# Design review of a nanobody against a RidA family protein

The target was a RidA family protein from Eubacteriales: MITENYSVSFFGLDPRYYSIAIIGNIWNIAADKVYEETGIRISGEIQESYIVGQDDEELNNTIIFTIQSTRVPHEIANSTEYWNAYEAVLEEVRYRLGNPRMNLTVADINVTNFELI

The starting nanobody, numbered sequentially like the target, was: EVQLLESGGGEVQPGGSLRLSCAASGFTVSTSTMHWYRQAPGKQREWVSTITRWGTIFYASSVKGRFTISRDNAKNTLYLQMSSLRAEDTAVYYCAKLGLDHETKEVQMYWGQGTLVTVKP

Here is the predicted structure of the unmutated complex.
């Protein structure tokens, strides 16, 4: 099925303070607030990545955190309503992280699910 | 279509007050995160204030205590009440909303035309 993937990366977070678990808790708090208002739950997969080959000495050889979220059309058919909820979660999370440098990628994807037999 | 139209700018003396308005159409202010930015001549646009969809409010340190963001949901309008104005507050003020073009997947900030605030020396 065709849908969208939303990928946000946060740069410059201190790994002594931030981990996948800590960022996940922050995300869950924001997602719960948005769910209570909208009925739309924005979930995500969090990963750490390591930046190499960067001219920017402050970013080179650092860890970034990326959260990927995919709209599930059977749960949320309206992509505009999903985006409004996603943006609300993203703004809350970014603020709670101290407004770090970030990028956001949105892409069309084709998802095939294989359920338990 | 997202449209934002700022108004209320003008000339004031130091210590004066102004209220800026941003009339919105094509979306609902009360369910959106809304921002104010400003751009002084020859400088980069800088963030001023944000109000989230559930009413949480944030300010840049340079304006905290002097500016108040608010909204009127019945009028679909965002406000910035400015007081104790200083010469360094002279700028074009913009309201803004983050948006996604659902066909191209481009994420961009939607801006109004801006309204000029001049604080006389």
């Amino acid at each position: 099925m065709i849908t969208e993937n939303y990928s946000v990366s946060f740069f410059g977070l201190d790994p002594r303070y931030y981990s996948i678990a800590i960022i996940g808790n922050i995300w869950n708090i924001a997602a719960d607030k948005v769910y209570e208002e909208t009925g739309i739950r924005i979930s995500g997969e969090i990963q750490e990545s390591y930046i190499v080959g960067q001219d920017d000495e402050e970013l080179n050889n650092t860890i970034i955190f990326t959260i990927q979220s995919t709209r599930v059309p059977h749960e949320i058919a309206n992509s505009t309503e999903y985006w409004n909820a996603y943006e609300a979660v993203l703004e809350e999370v970014r603020y709670r992280l101290g407004n770090p440098r970030m990028n956001l990628t949105v892409a069309d994807i084709n998802v095939t699910n294989f359920e338990l037999i | 279509e997202v449209q934002l139209l700022e108004s209320g700018g003008g000339e004031v003396q130091p210590g004066g007050s102004l209220r800026l308005s941003c009339a919105a159409s094509g979306f609902t202010v009360s369910t959106s995160t809304m921002h104010w930015y400003r751009q002084a001549p020859g400088k980069q646009r800088e963030w001023v204030s944000t109000i989230t969809r559930w009413g949480t409010i944030f300010y840049a340190s340079s304006v905290k205590g002097r500016f108040t963001i608010s909204r009127d949901n019945a009028k679909n309008t965002l406000y910035l009440q400015m007081s104790s104005l200083r010469a360094e507050d002279t700028a074009v003020y913009y309201c803004a909303k983050l948006g996604l073009d659902h066909e191209t997947k481009e994420v961009q900030m939607y801006w109004g035309q801006g309204t000029l605030v001049t604080v006389k020396p």

Every structure and effect described here came from computational prediction, not measurement.

## Step 1: Arg53 to Tyr, Tyr59 to Phe

These nanobody CDR2 mutations were computed to be favorable, and the variant became the template, the best design so far. Arg53 had formed a salt bridge with target Glu37 and touched Ala88, whereas tyrosine lay against target Thr38 and Asn84. Phe59 grazed target Tyr95, where Tyr59 had made no stable contact. Ring packing against the helices may have outweighed the lost salt bridge, although neither mutation was tested alone.

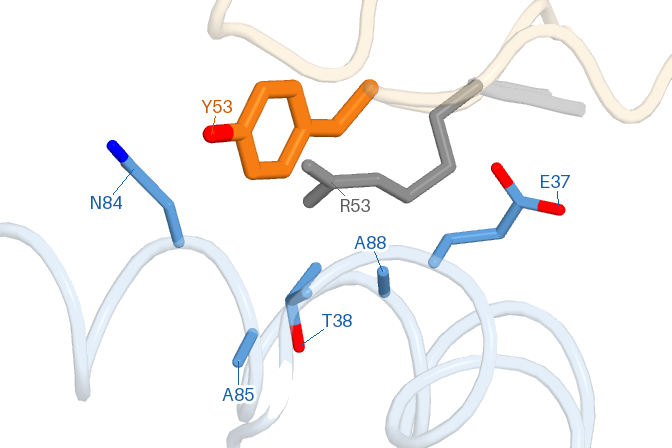
Arg53 to Tyr, with the old side chain gray, the new one orange, and target Glu37, Thr38, Asn84, Ala85 and Ala88 blue. The close-ups each come from a single predicted structure, whose polar contacts are dashed; the text counts only contacts that most of the models share.

## Step 2: Phe59 to Ala, Leu100 to Asn

The variant ranked far below the template and could not be placed reliably on the target. Leu100 in CDR3 had rested on target Trp83 and Val106, a nonpolar patch probably ill suited to an amide. Phe59 had made little contact, but its loss may also have mattered.

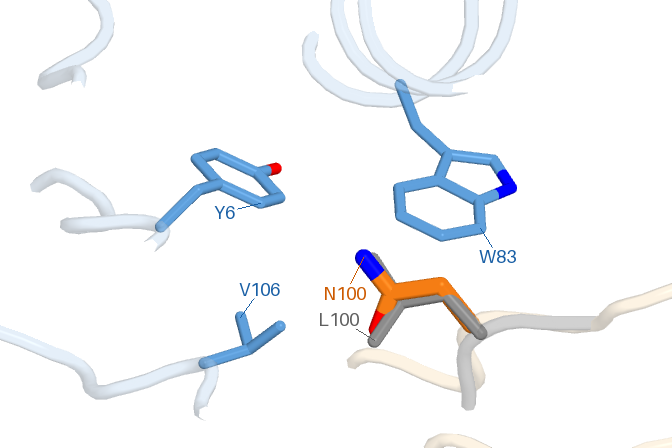
Leu100 to Asn beside target Tyr6, Trp83 and Val106.

## Step 3: Thr31 to Tyr, Lys105 to Asp

Predicted affinity was much lower, and no dependable binding mode emerged. Thr31 had made a backbone hydrogen bond to target Asn84, while Lys105 had touched target Glu4 and Val106 and formed a salt bridge with Asp108. Those acidic neighbors would plausibly repel aspartate, though the bulky Tyr31 could have contributed.

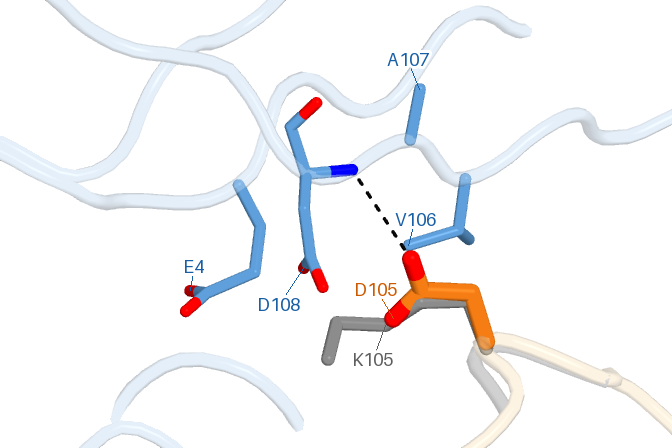
Lys105 to Asp beside target Glu4, Val106, Ala107 and Asp108.

## Step 4: Leu100 to Arg

Arginine alone was predicted to be very harmful, leaving the complex uncertain. Leucine's fit against target Trp83 and Val106 therefore appeared important, and burying a long, charged side chain there was probably costly.

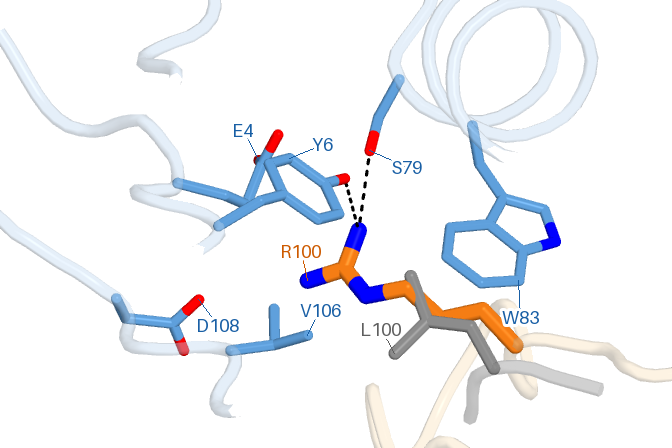
Leu100 to Arg among target residues including Tyr6, Trp83, Val106 and Asp108.

## Step 5: Lys105 to Leu

This mutation was predicted to be harmless but brought no gain, so the template stayed. Leucine lost the contact with target Glu4 and the salt bridge, and lay along target Val106, Ala107 and Asp108. Packing against this strand apparently could substitute for the charge pair.

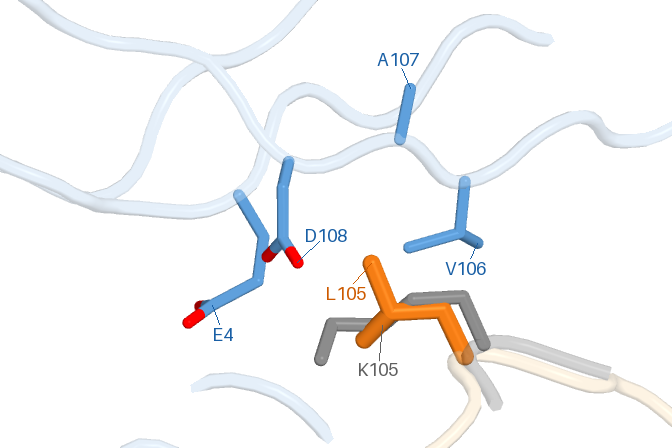
Lys105 to Leu with target Glu4, Val106, Ala107 and Asp108.

## Step 6: Thr33 to Val, Trp54 to Leu

Predicted affinity was about unchanged, and the pair was not retained. Val33 in CDR1 kept threonine's contact with target Glu87 and added Ala88 and Glu91. Leu54 stayed on target Val34 and Glu37 but exchanged Thr38 and Ala88 for Lys33. Nearby, nanobody Thr56 gained a hydrogen bond to target Glu92. Gains and losses may have canceled.

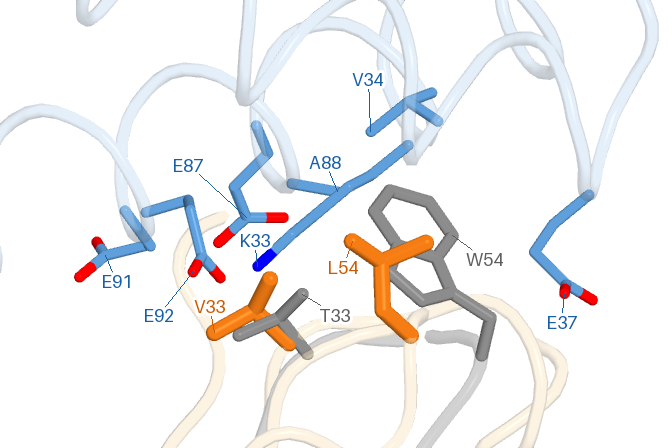
Trp54 to Leu and Thr33 to Val with target residues including Lys33, Val34, Glu37, Glu87, Ala88 and Glu91.

## Step 7: Thr33 to Arg, Phe58 to Asp

Together these were computed to be unfavorable. Arg33 still touched target Glu87 and added a salt bridge to Glu91, but Asp58 lost the ring's packing against target Glu92 and Tyr95. The nanobody shifted, and its Val107 left target Leu104. The new charge pair seemingly could not repay the lost packing.

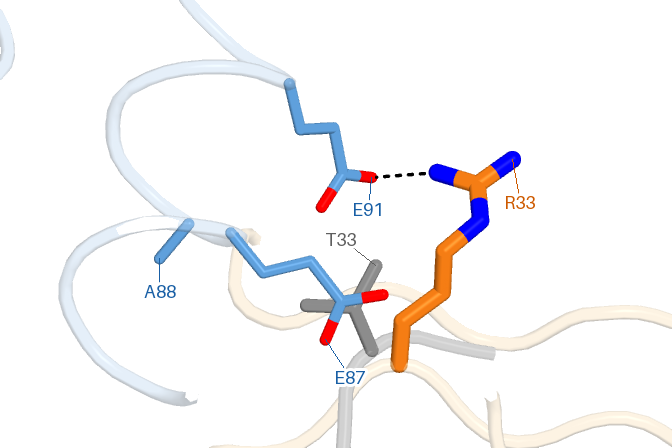
Thr33 to Arg beside target Glu87, Ala88 and Glu91.

## Step 8: Lys105 to Ile

Isoleucine was expected to reduce affinity. It gave up target Glu4 and the salt bridge while touching Val106, Ala107 and Asp108, just as the tolerated leucine had. The contacts thus did not explain the difference, though branching close to the backbone may have suited the loop poorly.

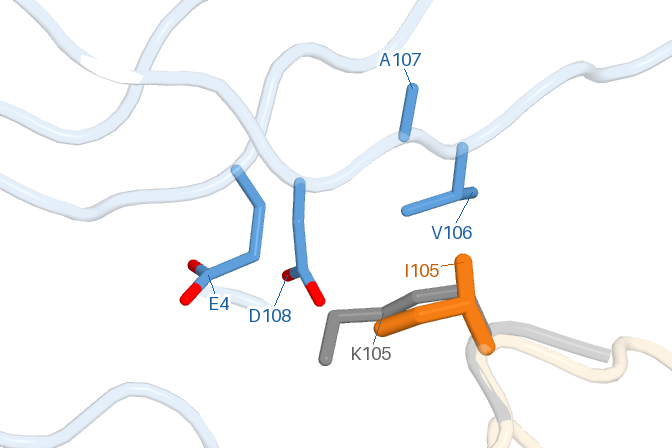
Lys105 to Ile with target Glu4, Val106, Ala107 and Asp108.

## Step 9: Phe58 to Leu, Leu100 to Phe

This exchange ranked far lower and gave no trustworthy complex. Both positions remained hydrophobic, which suggested that shape mattered too. Phe100 may have crowded target Trp83 and Val106, or Leu58 may have covered target Glu92 and Tyr95 less well than the ring had.

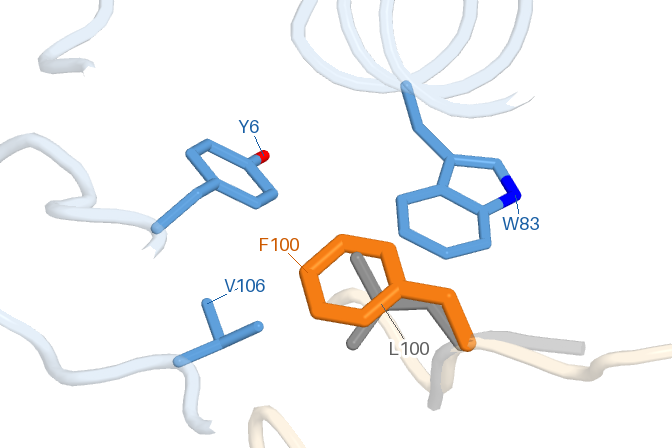
Leu100 to Phe beside target Tyr6, Trp83 and Val106.

## Step 10: Phe58 to Val, Leu98 to Ile

The combination was predicted to be harmful. Val58 kept target Tyr95 but lost Glu92, and Ile98 kept target Trp83 but lost Glu87. The nanobody moved, its Tyr53 gaining contacts as Thr33 and Trp54 shed some. The β-branched replacements probably lacked the reach of the originals.

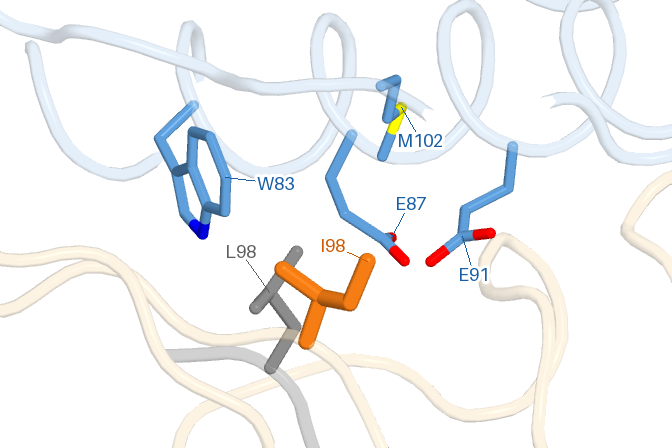
Leu98 to Ile with target Trp83, Glu87, Glu91 and Met102.

## Step 11: Leu98 to Phe, Leu100 to Glu

Predicted affinity fell sharply, and the nanobody's placement became unreliable. Both leucines had leaned on target Trp83. Glutamate at 100 likely brought an unwelcome charge to that nonpolar surface, and the larger ring at 98 may have added strain.

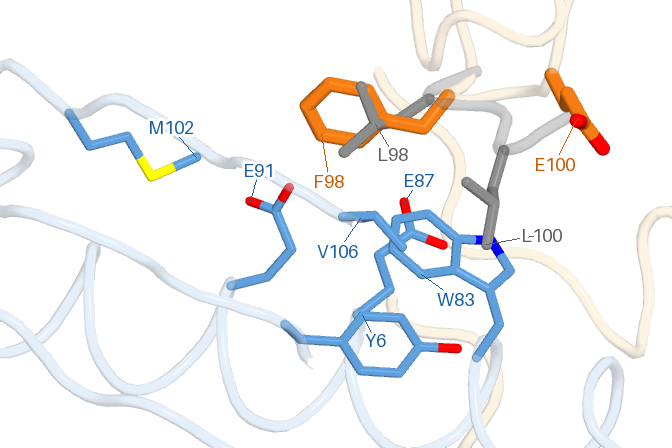
Leu98 to Phe and Leu100 to Glu, overlaid on the template's pose, with target residues including Trp83, Glu87 and Val106.

## Step 12: Thr33 to Arg

On its own, Arg33 ranked lower than the template. Threonine had sat against target Glu87, whereas arginine yielded no well-defined complex to support the salt bridge of step 7. Despite the acidic surroundings, a compact residue seemed preferable.

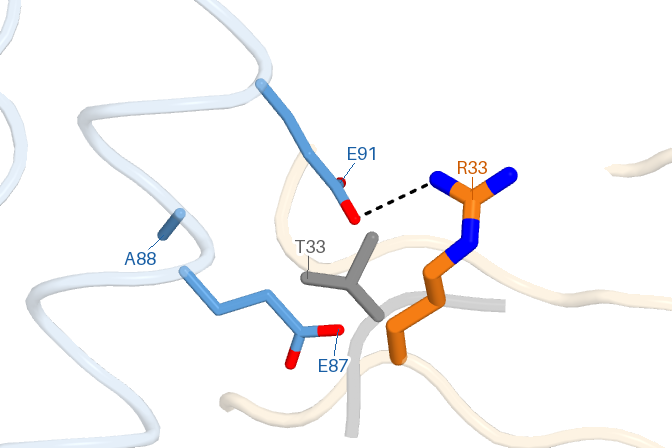
Thr33 to Arg with target Glu87, Ala88 and Glu91.

## Step 13: Phe59 to Trp, Gly99 to Ala

These mutations were expected to enhance affinity, and both entered the template. Before and after, position 59 only brushed target Tyr95 and position 99 only skimmed target Trp83, so contacts did not account for the gain. Alanine might have stiffened CDR3, but its effect was not separated from tryptophan's.

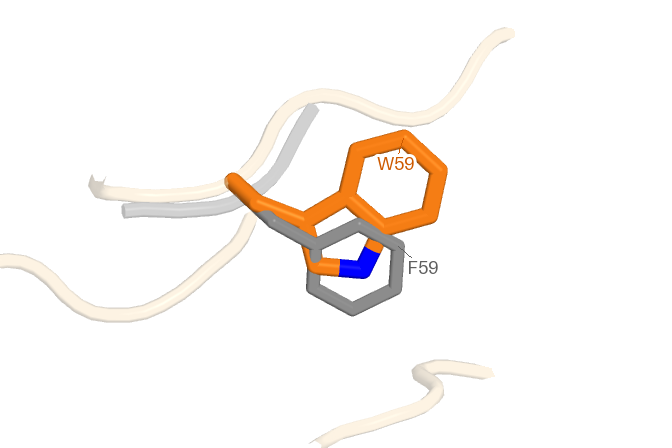
Phe59 to Trp, with no target residue near enough to be drawn.

## Step 14: Trp54 to Leu

Predicted affinity was much higher, and Leu54 joined the template. Tryptophan had spread over target Val34, Glu37, Thr38 and Ala88, while leucine touched only Val34 and Thr38. Nanobody Thr52 now reached target Ala88, and Tyr53 gained target Ala85 and Ala88, suggesting that less bulk let CDR2 settle against the helix. In step 6, Val33 or the earlier residues at 59 and 99 may have masked this benefit.

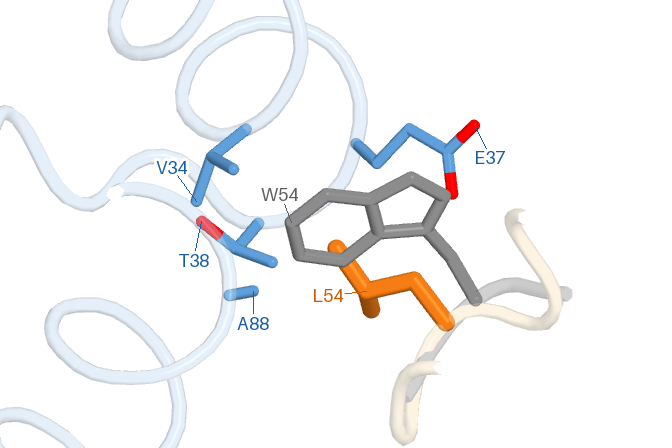
Trp54 to Leu beside target Val34, Glu37, Thr38 and Ala88.

## Step 15: Thr52 to Tyr

Tyrosine was computed to be strongly unfavorable. It traded threonine's contact with target Ala88 for packing against Glu92 and a hydrogen bond to that residue's backbone. Meanwhile, nanobody His35 and Phe58 lost target Glu91, and framework Trp47 lost target Asn99. The ring probably wedged its neighbors away from the target.

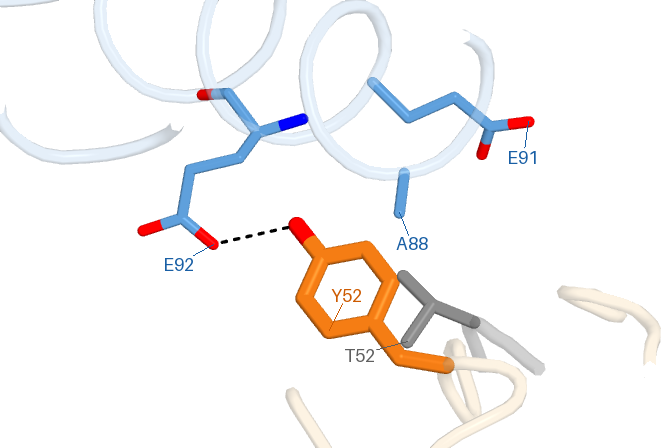
Thr52 to Tyr with target Ala88, Glu91 and Glu92.

## Step 16: Thr52 to Ala, Val107 to Leu

This variant ranked far lower. Ala52 no longer reached target Ala88. Leu107 added target Trp83 to valine's contacts with Leu104 and Val106, but nanobody Lys105 lost target Ala107. Either a gap at 52 or crowding in CDR3 could have been responsible.

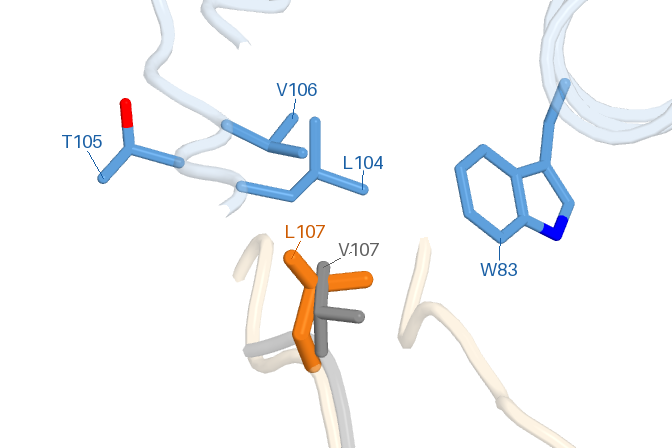
Val107 to Leu beside target Trp83, Leu104, Thr105 and Val106.

## Step 17: Leu54 to Arg, Val107 to Phe

The pair was expected to reduce affinity greatly. Arg54 kept target Thr38 but left the nonpolar Val34 for Glu37, without forming a salt bridge. Phe107 added target Trp83 and Thr105, yet nanobody Leu100, His102 and Lys105 lost packing against target Val106, Thr80 and Glu4, respectively. The ring may have displaced CDR3, though Arg54 could have shared the blame.

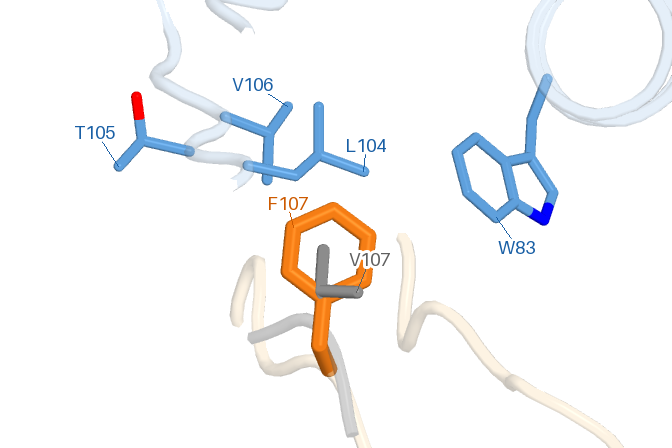
Val107 to Phe with target Trp83, Leu104, Thr105 and Val106.

## Step 18: Phe58 to Ile, Leu98 to Thr

These mutations were predicted to be very harmful. Ile58 held target Tyr95 but lost Glu91 and Glu92. Thr98 still met target Trp83, while nanobody Val107 lost target Val106. Both smaller side chains probably offered too little nonpolar surface.

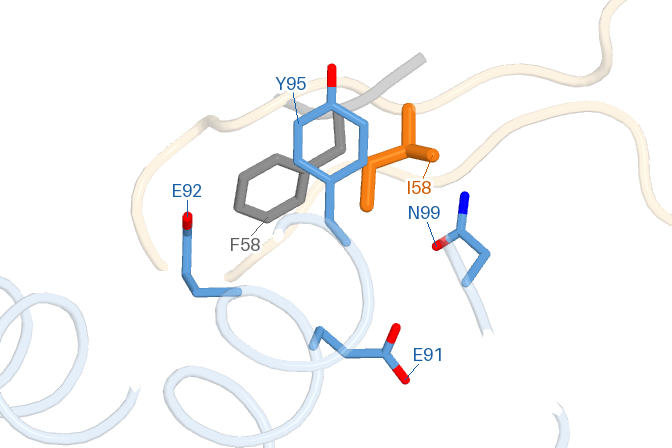
Phe58 to Ile beside target Glu91, Glu92, Tyr95 and Asn99.

## The best design: Arg53 to Tyr, Trp54 to Leu, Tyr59 to Trp, Gly99 to Ala

The template from step 14 ranked highest, far above the start, and its interface was predicted with confidence.

Its sequence was: EVQLLESGGGEVQPGGSLRLSCAASGFTVSTSTMHWYRQAPGKQREWVSTITYLGTIFWASSVKGRFTISRDNAKNTLYLQMSSLRAEDTAVYYCAKLALDHETKEVQMYWGQGTLVTVKP

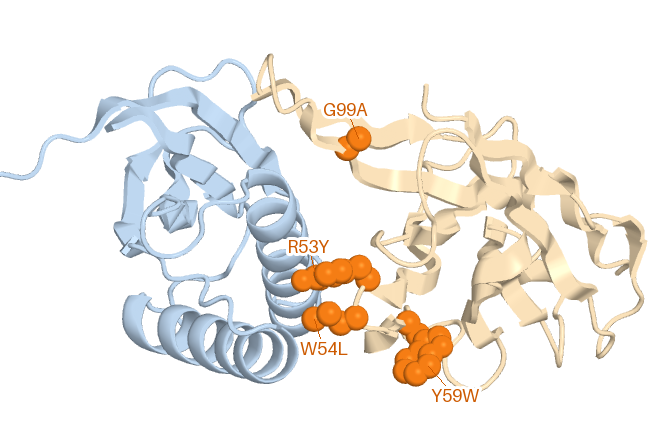
The whole final complex, with the target pale blue, the nanobody pale orange and side chains that differ from the start as orange spheres.

## What the predictions favored

In CDR3, the predictions favored moderately sized aliphatic residues over target Tyr6, Trp83, Leu104 and Val106: leucine at 98 and 100, and valine at 107. Every variant replacing Leu100 ranked far lower, although only arginine was tested alone, and 98 and 107 changed only in paired mutations. Nanobody His102, never varied, hydrogen-bonded to target Thr80. Position 105 accepted lysine or leucine near target Asp108, while variants with isoleucine or aspartate ranked lower.

Against the target's helices, the favored set was a compact Thr33 and Thr52, Tyr53, leucine rather than tryptophan at 54, and Phe58 across target Glu91, Glu92 and Tyr95. Nanobody Trp59 and Ala99 were favorable as a pair despite little contact.

The predictions argued against polarity or charge at 100, arginine at 33, a large ring at 52 and, less certainly, smaller residues at 58 or larger ones at 107. Bigger side chains that gained contacts while their neighbors lost them repeatedly went with lower predicted affinity.